The binder covers a largely helical patch on an anti-anti-sigma regulatory factor from Magnetococcaceae. Leucine, methionine, valine and phenylalanine give this surface a hydrophobic character, with polar and charged side chains set among them.

The target sequence is: MTFSDSGEIVVTQNDSETVIRVRGRFNVQQLFEVNNIRPSDQPNHSYIIDLTETEFLDSSGMGIILRLREQVSGTKENMVIRNARPGIRRLLETVQFDKLFTVL

The starting binder, a nanobody, is: QVQLVESGGGLVQPGGSLRLSCAASRSLFDMFSVGWYRQAPGKERESVASHLPGFGPVYADSVKGRFTISRDNAKNTVYLQMNSLKPEDTAVYYCTTLDMIDDELSWGQGTQVTVSS

A model of the two together, with the target as the first chain:
């Protein structure tokens, strides 16, 4: 796995939720795929950013996460970031993502 | 590493106002976020306000409508305007930044705000 080229996004969507799984690196290289996520018109739909397999997140990746929230007109209640490794969790909290997202 | 120096704290009566300043040693254009945290005696440090890319300012619920974060990029200075101050706002206030170049967090040494009659 090369460090600069190993980011991967898998998006799954049903009537109640959209799960965005980012494997490896979450940086500017994921912008196009995140921009293609269509907002759901279902009531009570949740967007879940799953960082279980995310090894690296930088400020560009955090910017993309913010863009996604705007793109889907998200709220803290329906935008979830989960399973971040401790270092990534610290970055998210320091920039106050826990005020815009439910961070689990 | 960015050096941050806070100023503008002091003693103020309830209902009063203060403006905090945070001078940064490098351009704020290099920062992903700039923000303010506070720590009251006997409590954990909590977020107060920050500027995030593509958003307007983000505030803790306890300060919304009373506090305003702003910045002057030409002076590399971040401000926190604090209005309608309450005794529960008494704390040491810290300026923070996250640097986009190396993704390093920086903290100032803090400035004391005391709100009492």
């Amino acid at each position: 796995m090369t460090f600069s080229d190993s980011g991967e996004i898998v998006v799954t969507q049903n009537d109640s939720e959209t799960v965005i799984r980012v494997r490896g690196r979450f940086n500017v290289q994921q912008l196009f795929e995140v921009n293609n996520i269509r907002p759901s018109d279902q009531p009570n739909h949740s967007y879940i950013i799953d960082l279980t397999e995310t090894e690296f997140l930088d400020s560009s990746g955090m910017g993309i996460i913010l863009r996604l929230r705007e793109q889907v007109s998200g709220t803290k209640e329906n935008m979830v970031i989960r399973n971040a490794r401790p270092g990534i969790r610290r970055l998210l909290e320091t920039v106050q993502f826990d005020k815009l997202f439910t961070v689990l | 590493q960015v050096q941050l120096v806070e100023s503008g704290g002091g003693l103020v009566q309830p209902g009063g106002s203060l403006r905090l300043s945070c001078a940064a040693s490098r351009s704020l254009f290099d920062m992903f976020s700039v923000g303010w945290y506070r720590q009251a005696p006997g409590k954990e440090r909590e977020s107060v306000a920050s500027h995030l890319p593509g958003f307007g300012p983000v505030y803790a619920d306890s300060v919304k409508g009373r506090f305003t974060i702003s910045r002057d990029n030409a002076k590399n200075t971040v401000y926190l305007q604090m209005n309608s101050l309450k005794p529960e706002d008494t704390a040491v206030y810290y300026c923070t930044t996250l640097d986009m170049i190396d993704d390093e967090l920086s903290w100032g040494q803090g400035t004391q705000v005391t709100v009492s009659s």

Residues are numbered sequentially along each chain, not by an antibody convention. Every structure here is modelled, and every verdict on binding is a prediction drawn from the modelled interface, not a measurement. Each design edits the baseline, the best binder at that point, and is compared with it. The first baseline is the starting nanobody, which cannot be placed on the target with confidence.

## Design 1: S33R

S33R, in the binder's CDR1, is predicted to weaken binding. A small hydroxyl side chain gives way to a long, positively charged one, but neither version settles reliably on the target, so no contact explains the decline. The baseline keeps Ser33.

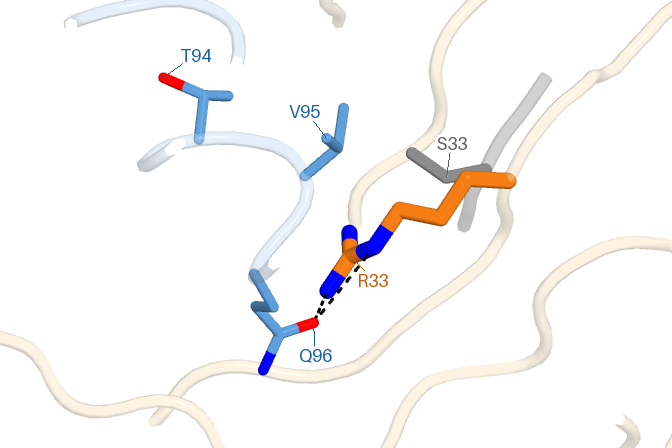
S33R beside target Thr94, Val95 and Gln96, with the old side chain in gray, the new one in orange and target residues in blue. Each close-up shows one of several predicted models, with close polar atoms joined by dashes; the text follows the consensus of the predictions, so the two can differ.

## Design 2: D103R

With D103R in CDR3, computed binding goes down. The edit reverses the charge and lengthens the side chain. Since the binding geometry remains uncertain, the two effects cannot be separated, and the binder retains Asp103.

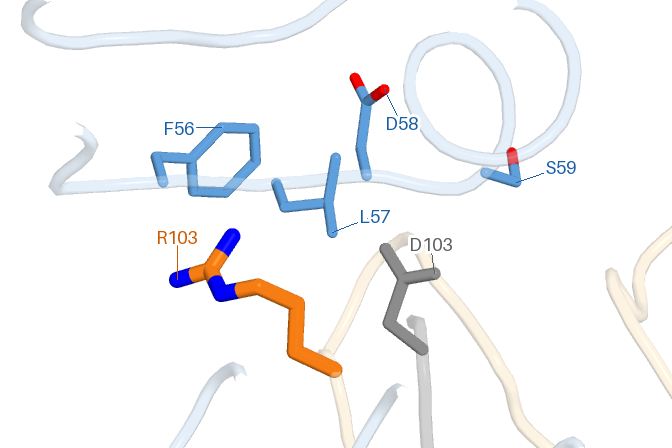
D103R with target Phe56, Leu57, Asp58 and Ser59.

## Design 3: S50Y and L52I

The CDR2 edits S50Y and L52I together make the modelled interaction weaker. One adds an aromatic ring, and the other moves a branch closer to the backbone. Neither can be blamed individually, there are no dependable contacts to consult, and both are dropped.

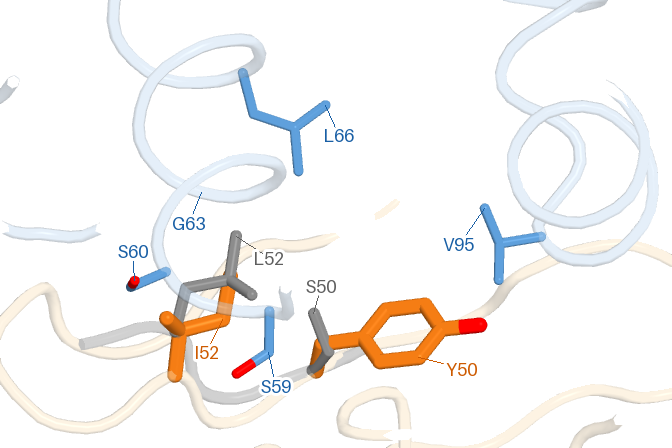
S50Y and L52I near target Ser59, Gly63, Leu66 and Val95, with the old binder laid onto the new pose.

## Design 4: F32I

Predicted affinity decreases with F32I in CDR1. Isoleucine preserves the hydrophobic character but lacks the broad, flat ring. That shape may matter, although the binder's placement is too uncertain to show how. Phe32 stays.

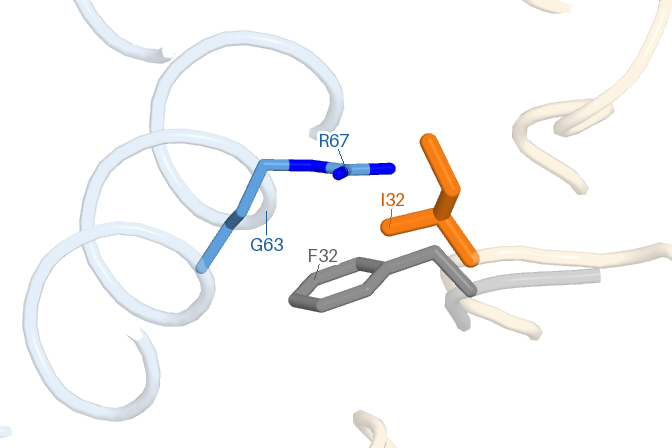
F32I near target Gly63 and Arg67, with the old binder laid onto the new pose.

## Design 5: F55Y

F55Y, in CDR2, is predicted to be tolerated, with about the same binding as the baseline. Adding a hydroxyl to the ring leaves the complex as poorly defined as before, and the edit is not carried forward.

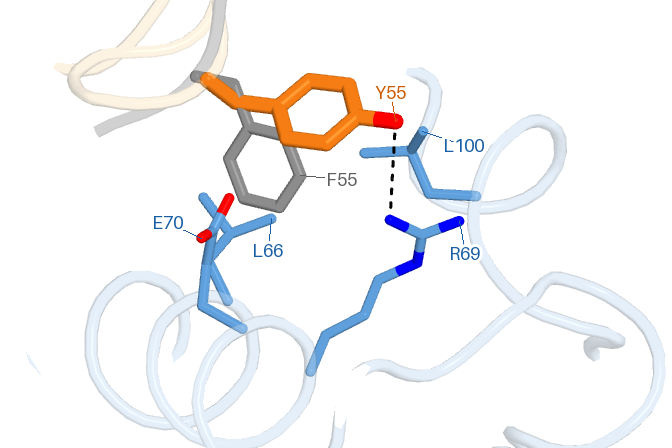
F55Y with target Leu66, Arg69, Glu70 and Leu100.

## Design 6: L52K

When L52K is made in CDR2, the modelled interaction gets weaker. Lysine puts a charge where there was only hydrocarbon, but without a trustworthy complex the cause remains open. The starting nanobody is still the baseline.

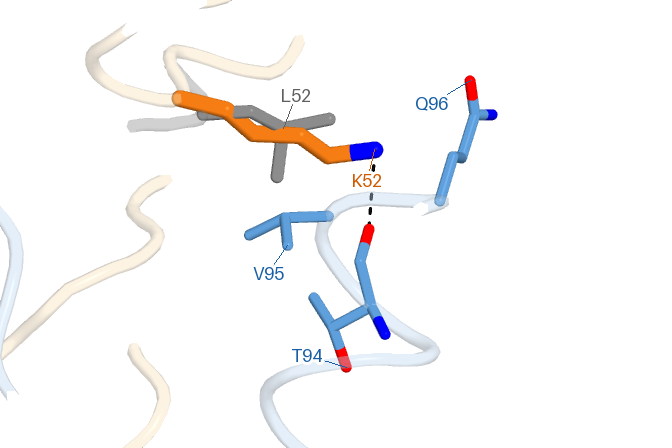
L52K near target Thr94, Val95 and Gln96, with the old binder laid onto the new pose.

## Design 7: S33F

S33F, in CDR1, is predicted to strengthen binding greatly. The nanobody now adopts a well-defined position, with its new Phe33 resting against target Val95 and Gln96. A phenyl ring offers a nonpolar face that serine is too small to supply and that the charged arginine tried earlier matches poorly. Covering the valine plausibly anchors the binder. This design becomes the baseline.

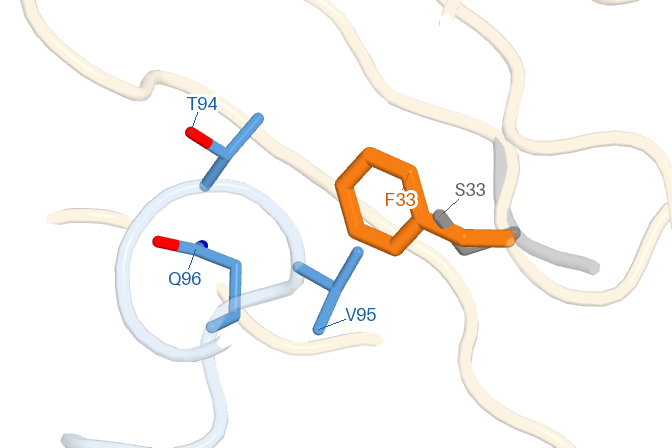
S33F with target Thr94, Val95 and Gln96.

## Design 8: F55Y

On the baseline carrying Phe33, F55Y leaves predicted affinity essentially unchanged. The binder's Phe55 lies against target Leu66, Arg69 and Leu100, whereas tyrosine keeps only the Leu100 contact. The shrinking footprint carries no evident cost, which suggests some latitude for an aromatic ring here. With nothing gained, Phe55 is retained.

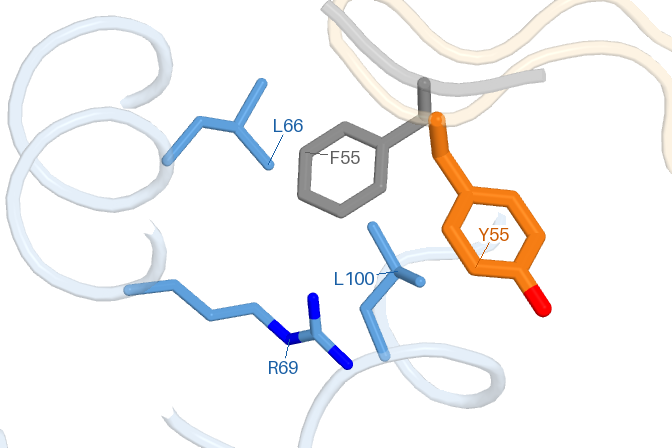
F55Y with target Leu66, Arg69 and Leu100.

## Design 9: L105K

The CDR3 edit L105K is predicted to be severely damaging. In the baseline, the binder's Leu105 leans on target Thr94; with lysine, the complex as a whole loses its definition. A likely reason is that this position needs nonpolar contact, and a charged amine is costly to withdraw from water. The edit is discarded.

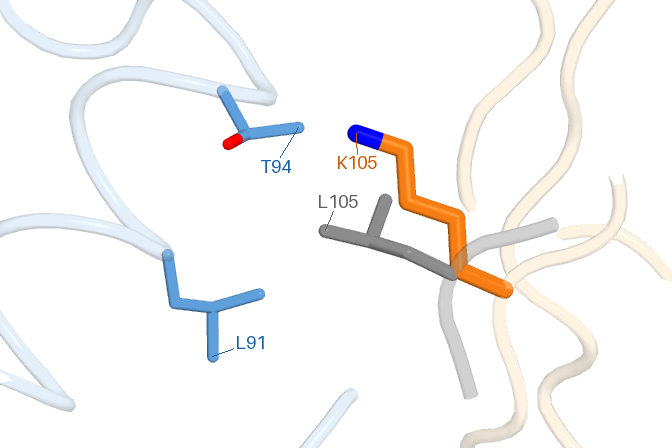
L105K with target Leu91 and Thr94.

## Design 10: L52K

Computed binding goes down sharply when L52K is added to the current baseline. The binder's Leu52 nestles against target Phe97 and Leu100, and the lysine version can no longer be placed reliably. These hydrophobic side chains offer nothing to balance a charge, a probable explanation that also agrees with the earlier result for this edit. Leu52 remains.

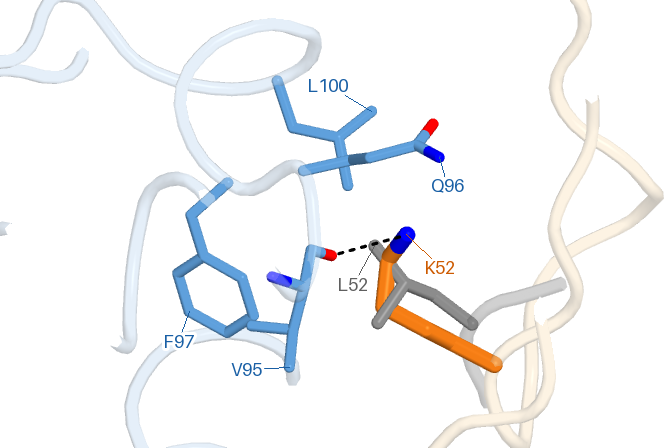
L52K with target Val95, Gln96, Phe97 and Leu100.

## Design 11: L98Y

With L98Y in CDR3, predicted affinity increases. The binder's Leu98 touches target Leu91 and Val95. Tyrosine gives up Val95, keeps Leu91 and reaches across to Ser59 and Met62, so the longer aromatic side chain seems better able to bridge these two stretches of the target.

The hydrogen bonding also shifts: target Gln96 loses its bond to binder Ser50 and gains one to Tyr37 in the framework. The benefit may therefore extend beyond the edited residue. Tyr98 joins Phe33 in the baseline.

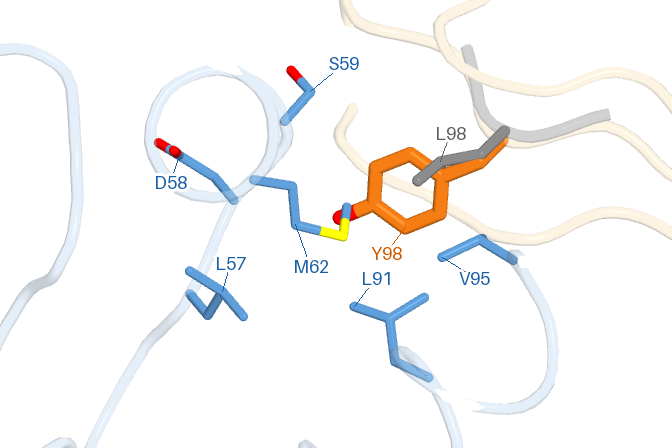
L98Y with target Ser59, Met62, Leu91 and Val95.

## Design 12: F32N and D103H

Combining F32N in CDR1 with D103H in CDR3 makes the modelled interaction much weaker. In the baseline, the binder's Phe32 spreads over target Ser59, Met62, Leu66 and Phe97. Its Asp103 sits against target Asp58, despite their shared charge, and hydrogen-bonds to both the side chain and backbone of Ser59.

The edited binder has no dependable placement. Asparagine is a poor substitute for a ring on a hydrophobic patch, and histidine may not reproduce the hydrogen bonds, but the loss cannot be divided between them. Neither edit is kept.

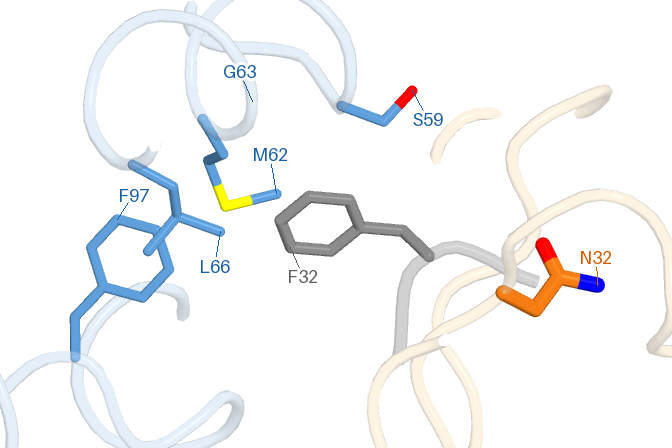
F32N near target Ser59, Met62, Leu66 and Phe97, with the variant laid onto the earlier design's pose.

## Design 13: D103W

D103W alone is predicted to weaken binding drastically. Tryptophan removes the apparent repulsion from target Asp58, yet the well-defined complex disappears. Its bulky indole cannot accept hydrogen bonds as a carboxylate does, so the binder's Asp103 probably earns more from target Ser59 than it pays for the neighbouring charge. The baseline stands.

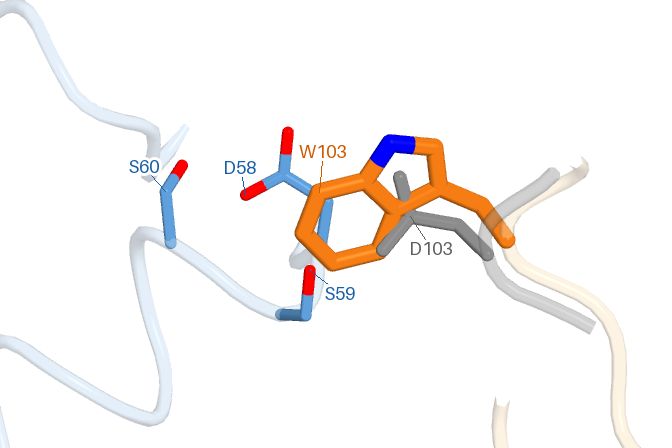
D103W near target Asp58, Ser59 and Ser60, with the variant laid onto the earlier design's pose.

## Design 14: V58I and L105F

Together, V58I in CDR2 and L105F in CDR3 are predicted to be advantageous. The binder's Val58 touches only target Lys99, while isoleucine extends to Leu100 as well. At binder position 105, phenylalanine keeps the contact with target Thr94 and adds Leu91 and Val95, although binder Trp107 loses touch with Thr94.

Both edits enlarge a nonpolar side chain beside hydrophobic target residues, a plausible source of the gain, but neither is tested alone. Both enter the baseline.

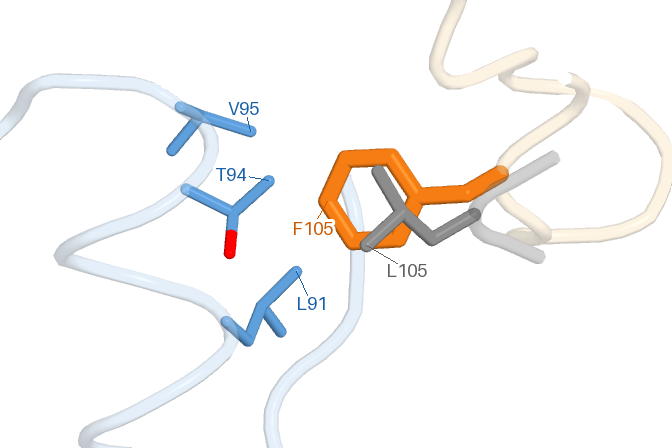
L105F with target Leu91, Thr94 and Val95.

## Design 15: D103Y

Predicted affinity decreases steeply with D103Y. The binder's Asp103 still hydrogen-bonds to target Ser59 beside Asp58, whereas the tyrosine version yields no reliable complex. Tyrosine can form hydrogen bonds, but its hydroxyl lies at the far end of a ring and presumably cannot stand in for a compact carboxylate. Asp103 is kept.

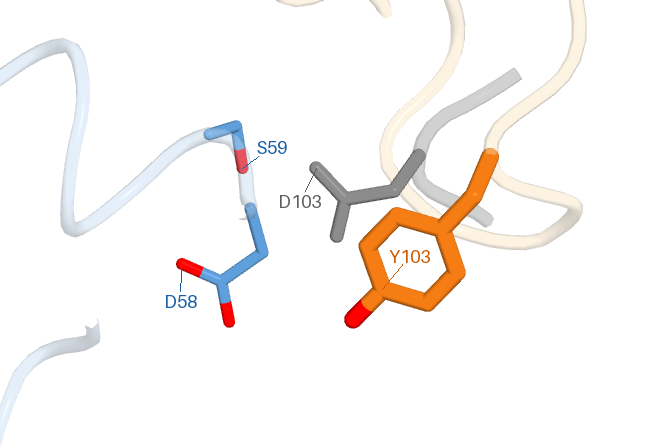
D103Y with target Asp58 and Ser59.

## Design 16: M100Q

M100Q, in CDR3, leaves computed binding about level. The binder's Met100 rests on target Ser59, which the similarly sized but more polar glutamine only grazes. This contact appears to contribute little, and the baseline keeps methionine.

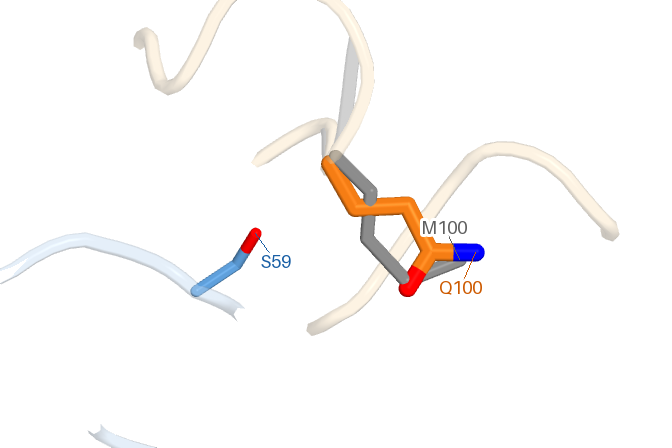
M100Q with target Ser59.

## Design 17: Y98R

The modelled interaction gets weaker with Y98R. Arginine holds on to target Leu91 but loses the contacts that the binder's Tyr98 makes with Ser59 and Met62. Elsewhere, binder Phe32 picks up target Val95, while binder Phe33 and Met100 part from Gln96 and Ser59, respectively. Length alone seems insufficient: a flexible, charged chain fills this mostly nonpolar space less well than the ring. Tyr98 stays.

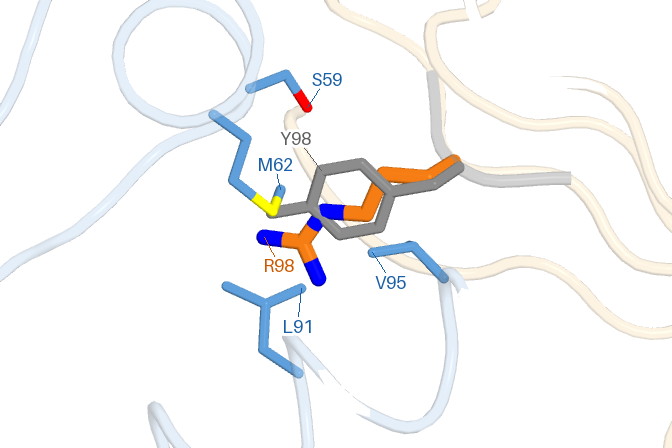
Y98R with target Ser59, Met62, Leu91 and Val95.

## Design 18: Y98A and D103Q

The paired CDR3 edits Y98A and D103Q are predicted to be highly damaging, and the binder's position becomes uncertain. Alanine removes the ring that spans target Ser59, Met62 and Leu91. Glutamine replaces the carboxylate bonded to Ser59 with a longer, neutral amide. Either change could account for the loss, and both are discarded.

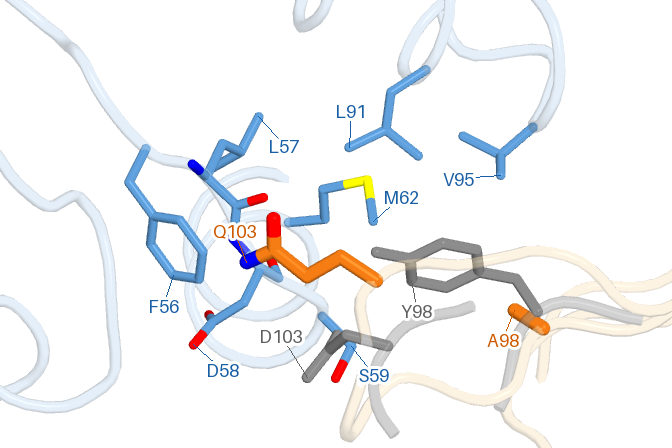
Y98A and D103Q near target Asp58, Ser59, Met62 and Leu91, with the variant laid onto the earlier design's pose.

## Design 19: I58D

Computed binding goes down with I58D in CDR2. The binder's Ile58 lies against target Lys99 and Leu100; aspartate trades that packing for a salt bridge to Lys99. Pairing the charges apparently fails to repay the lost nonpolar contact, perhaps because water already solvates both groups well. The baseline keeps Ile58.

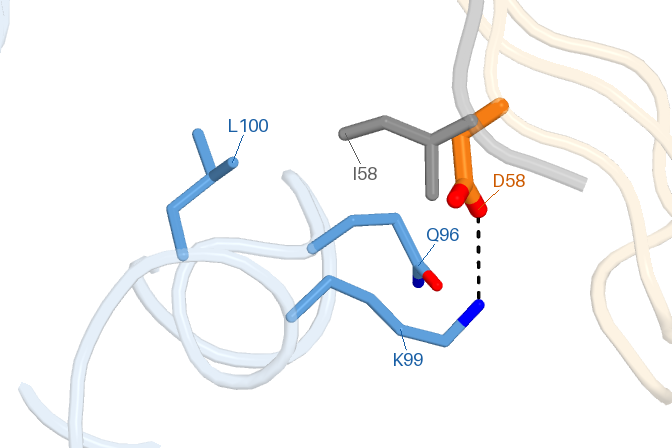
I58D with target Gln96, Lys99 and Leu100.

## What the target asks of a binder

The best binder is design 14, which carries S33F, V58I, L98Y and L105F. Its predicted binding is far stronger than that of the starting nanobody, and its interface is modelled with confidence.

Its sequence is: QVQLVESGGGLVQPGGSLRLSCAASRSLFDMFFVGWYRQAPGKERESVASHLPGFGPIYADSVKGRFTISRDNAKNTVYLQMNSLKPEDTAVYYCTTYDMIDDEFSWGQGTQVTVSS

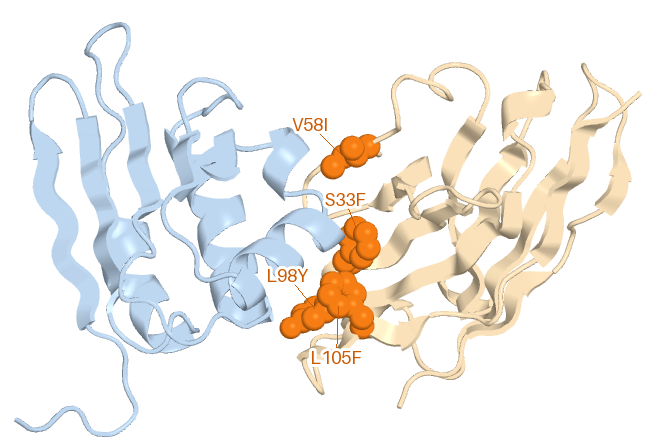
The whole final complex, with the target in pale blue, the binder in pale orange and side chains that differ from the start as orange spheres.

The predictions favor broad hydrophobic coverage of the target's helices. The clearest single gain comes from phenylalanine at binder position 33, against target Val95 and Gln96. Binder Phe32 covers target Met62, Leu66 and Phe97, and binder Tyr98 bridges Ser59, Met62 and Leu91. Around these rings, the favored binder has Leu52 against target Val95 and Phe97, Ile58 against Lys99 and Leu100, and Phe105 against Leu91, Thr94 and Val95, though the last two edits share their credit.

Polar contacts complete the interface. The predictions favor keeping binder Asp103 for its hydrogen bonds to target Ser59, even next to the target's Asp58. In the framework, binder Tyr37 and Ser47 both bond to target Gln96, and Tyr37 also bonds to the backbone of Thr94, although neither framework position is tested by an edit. Binder positions 55 and 100 appear more forgiving, accepting tyrosine and glutamine, respectively.

The predictions argue against bulky replacements for binder Asp103, and against charged side chains at binder positions 33, 52, 58, 98 and 105, even where a salt bridge can form.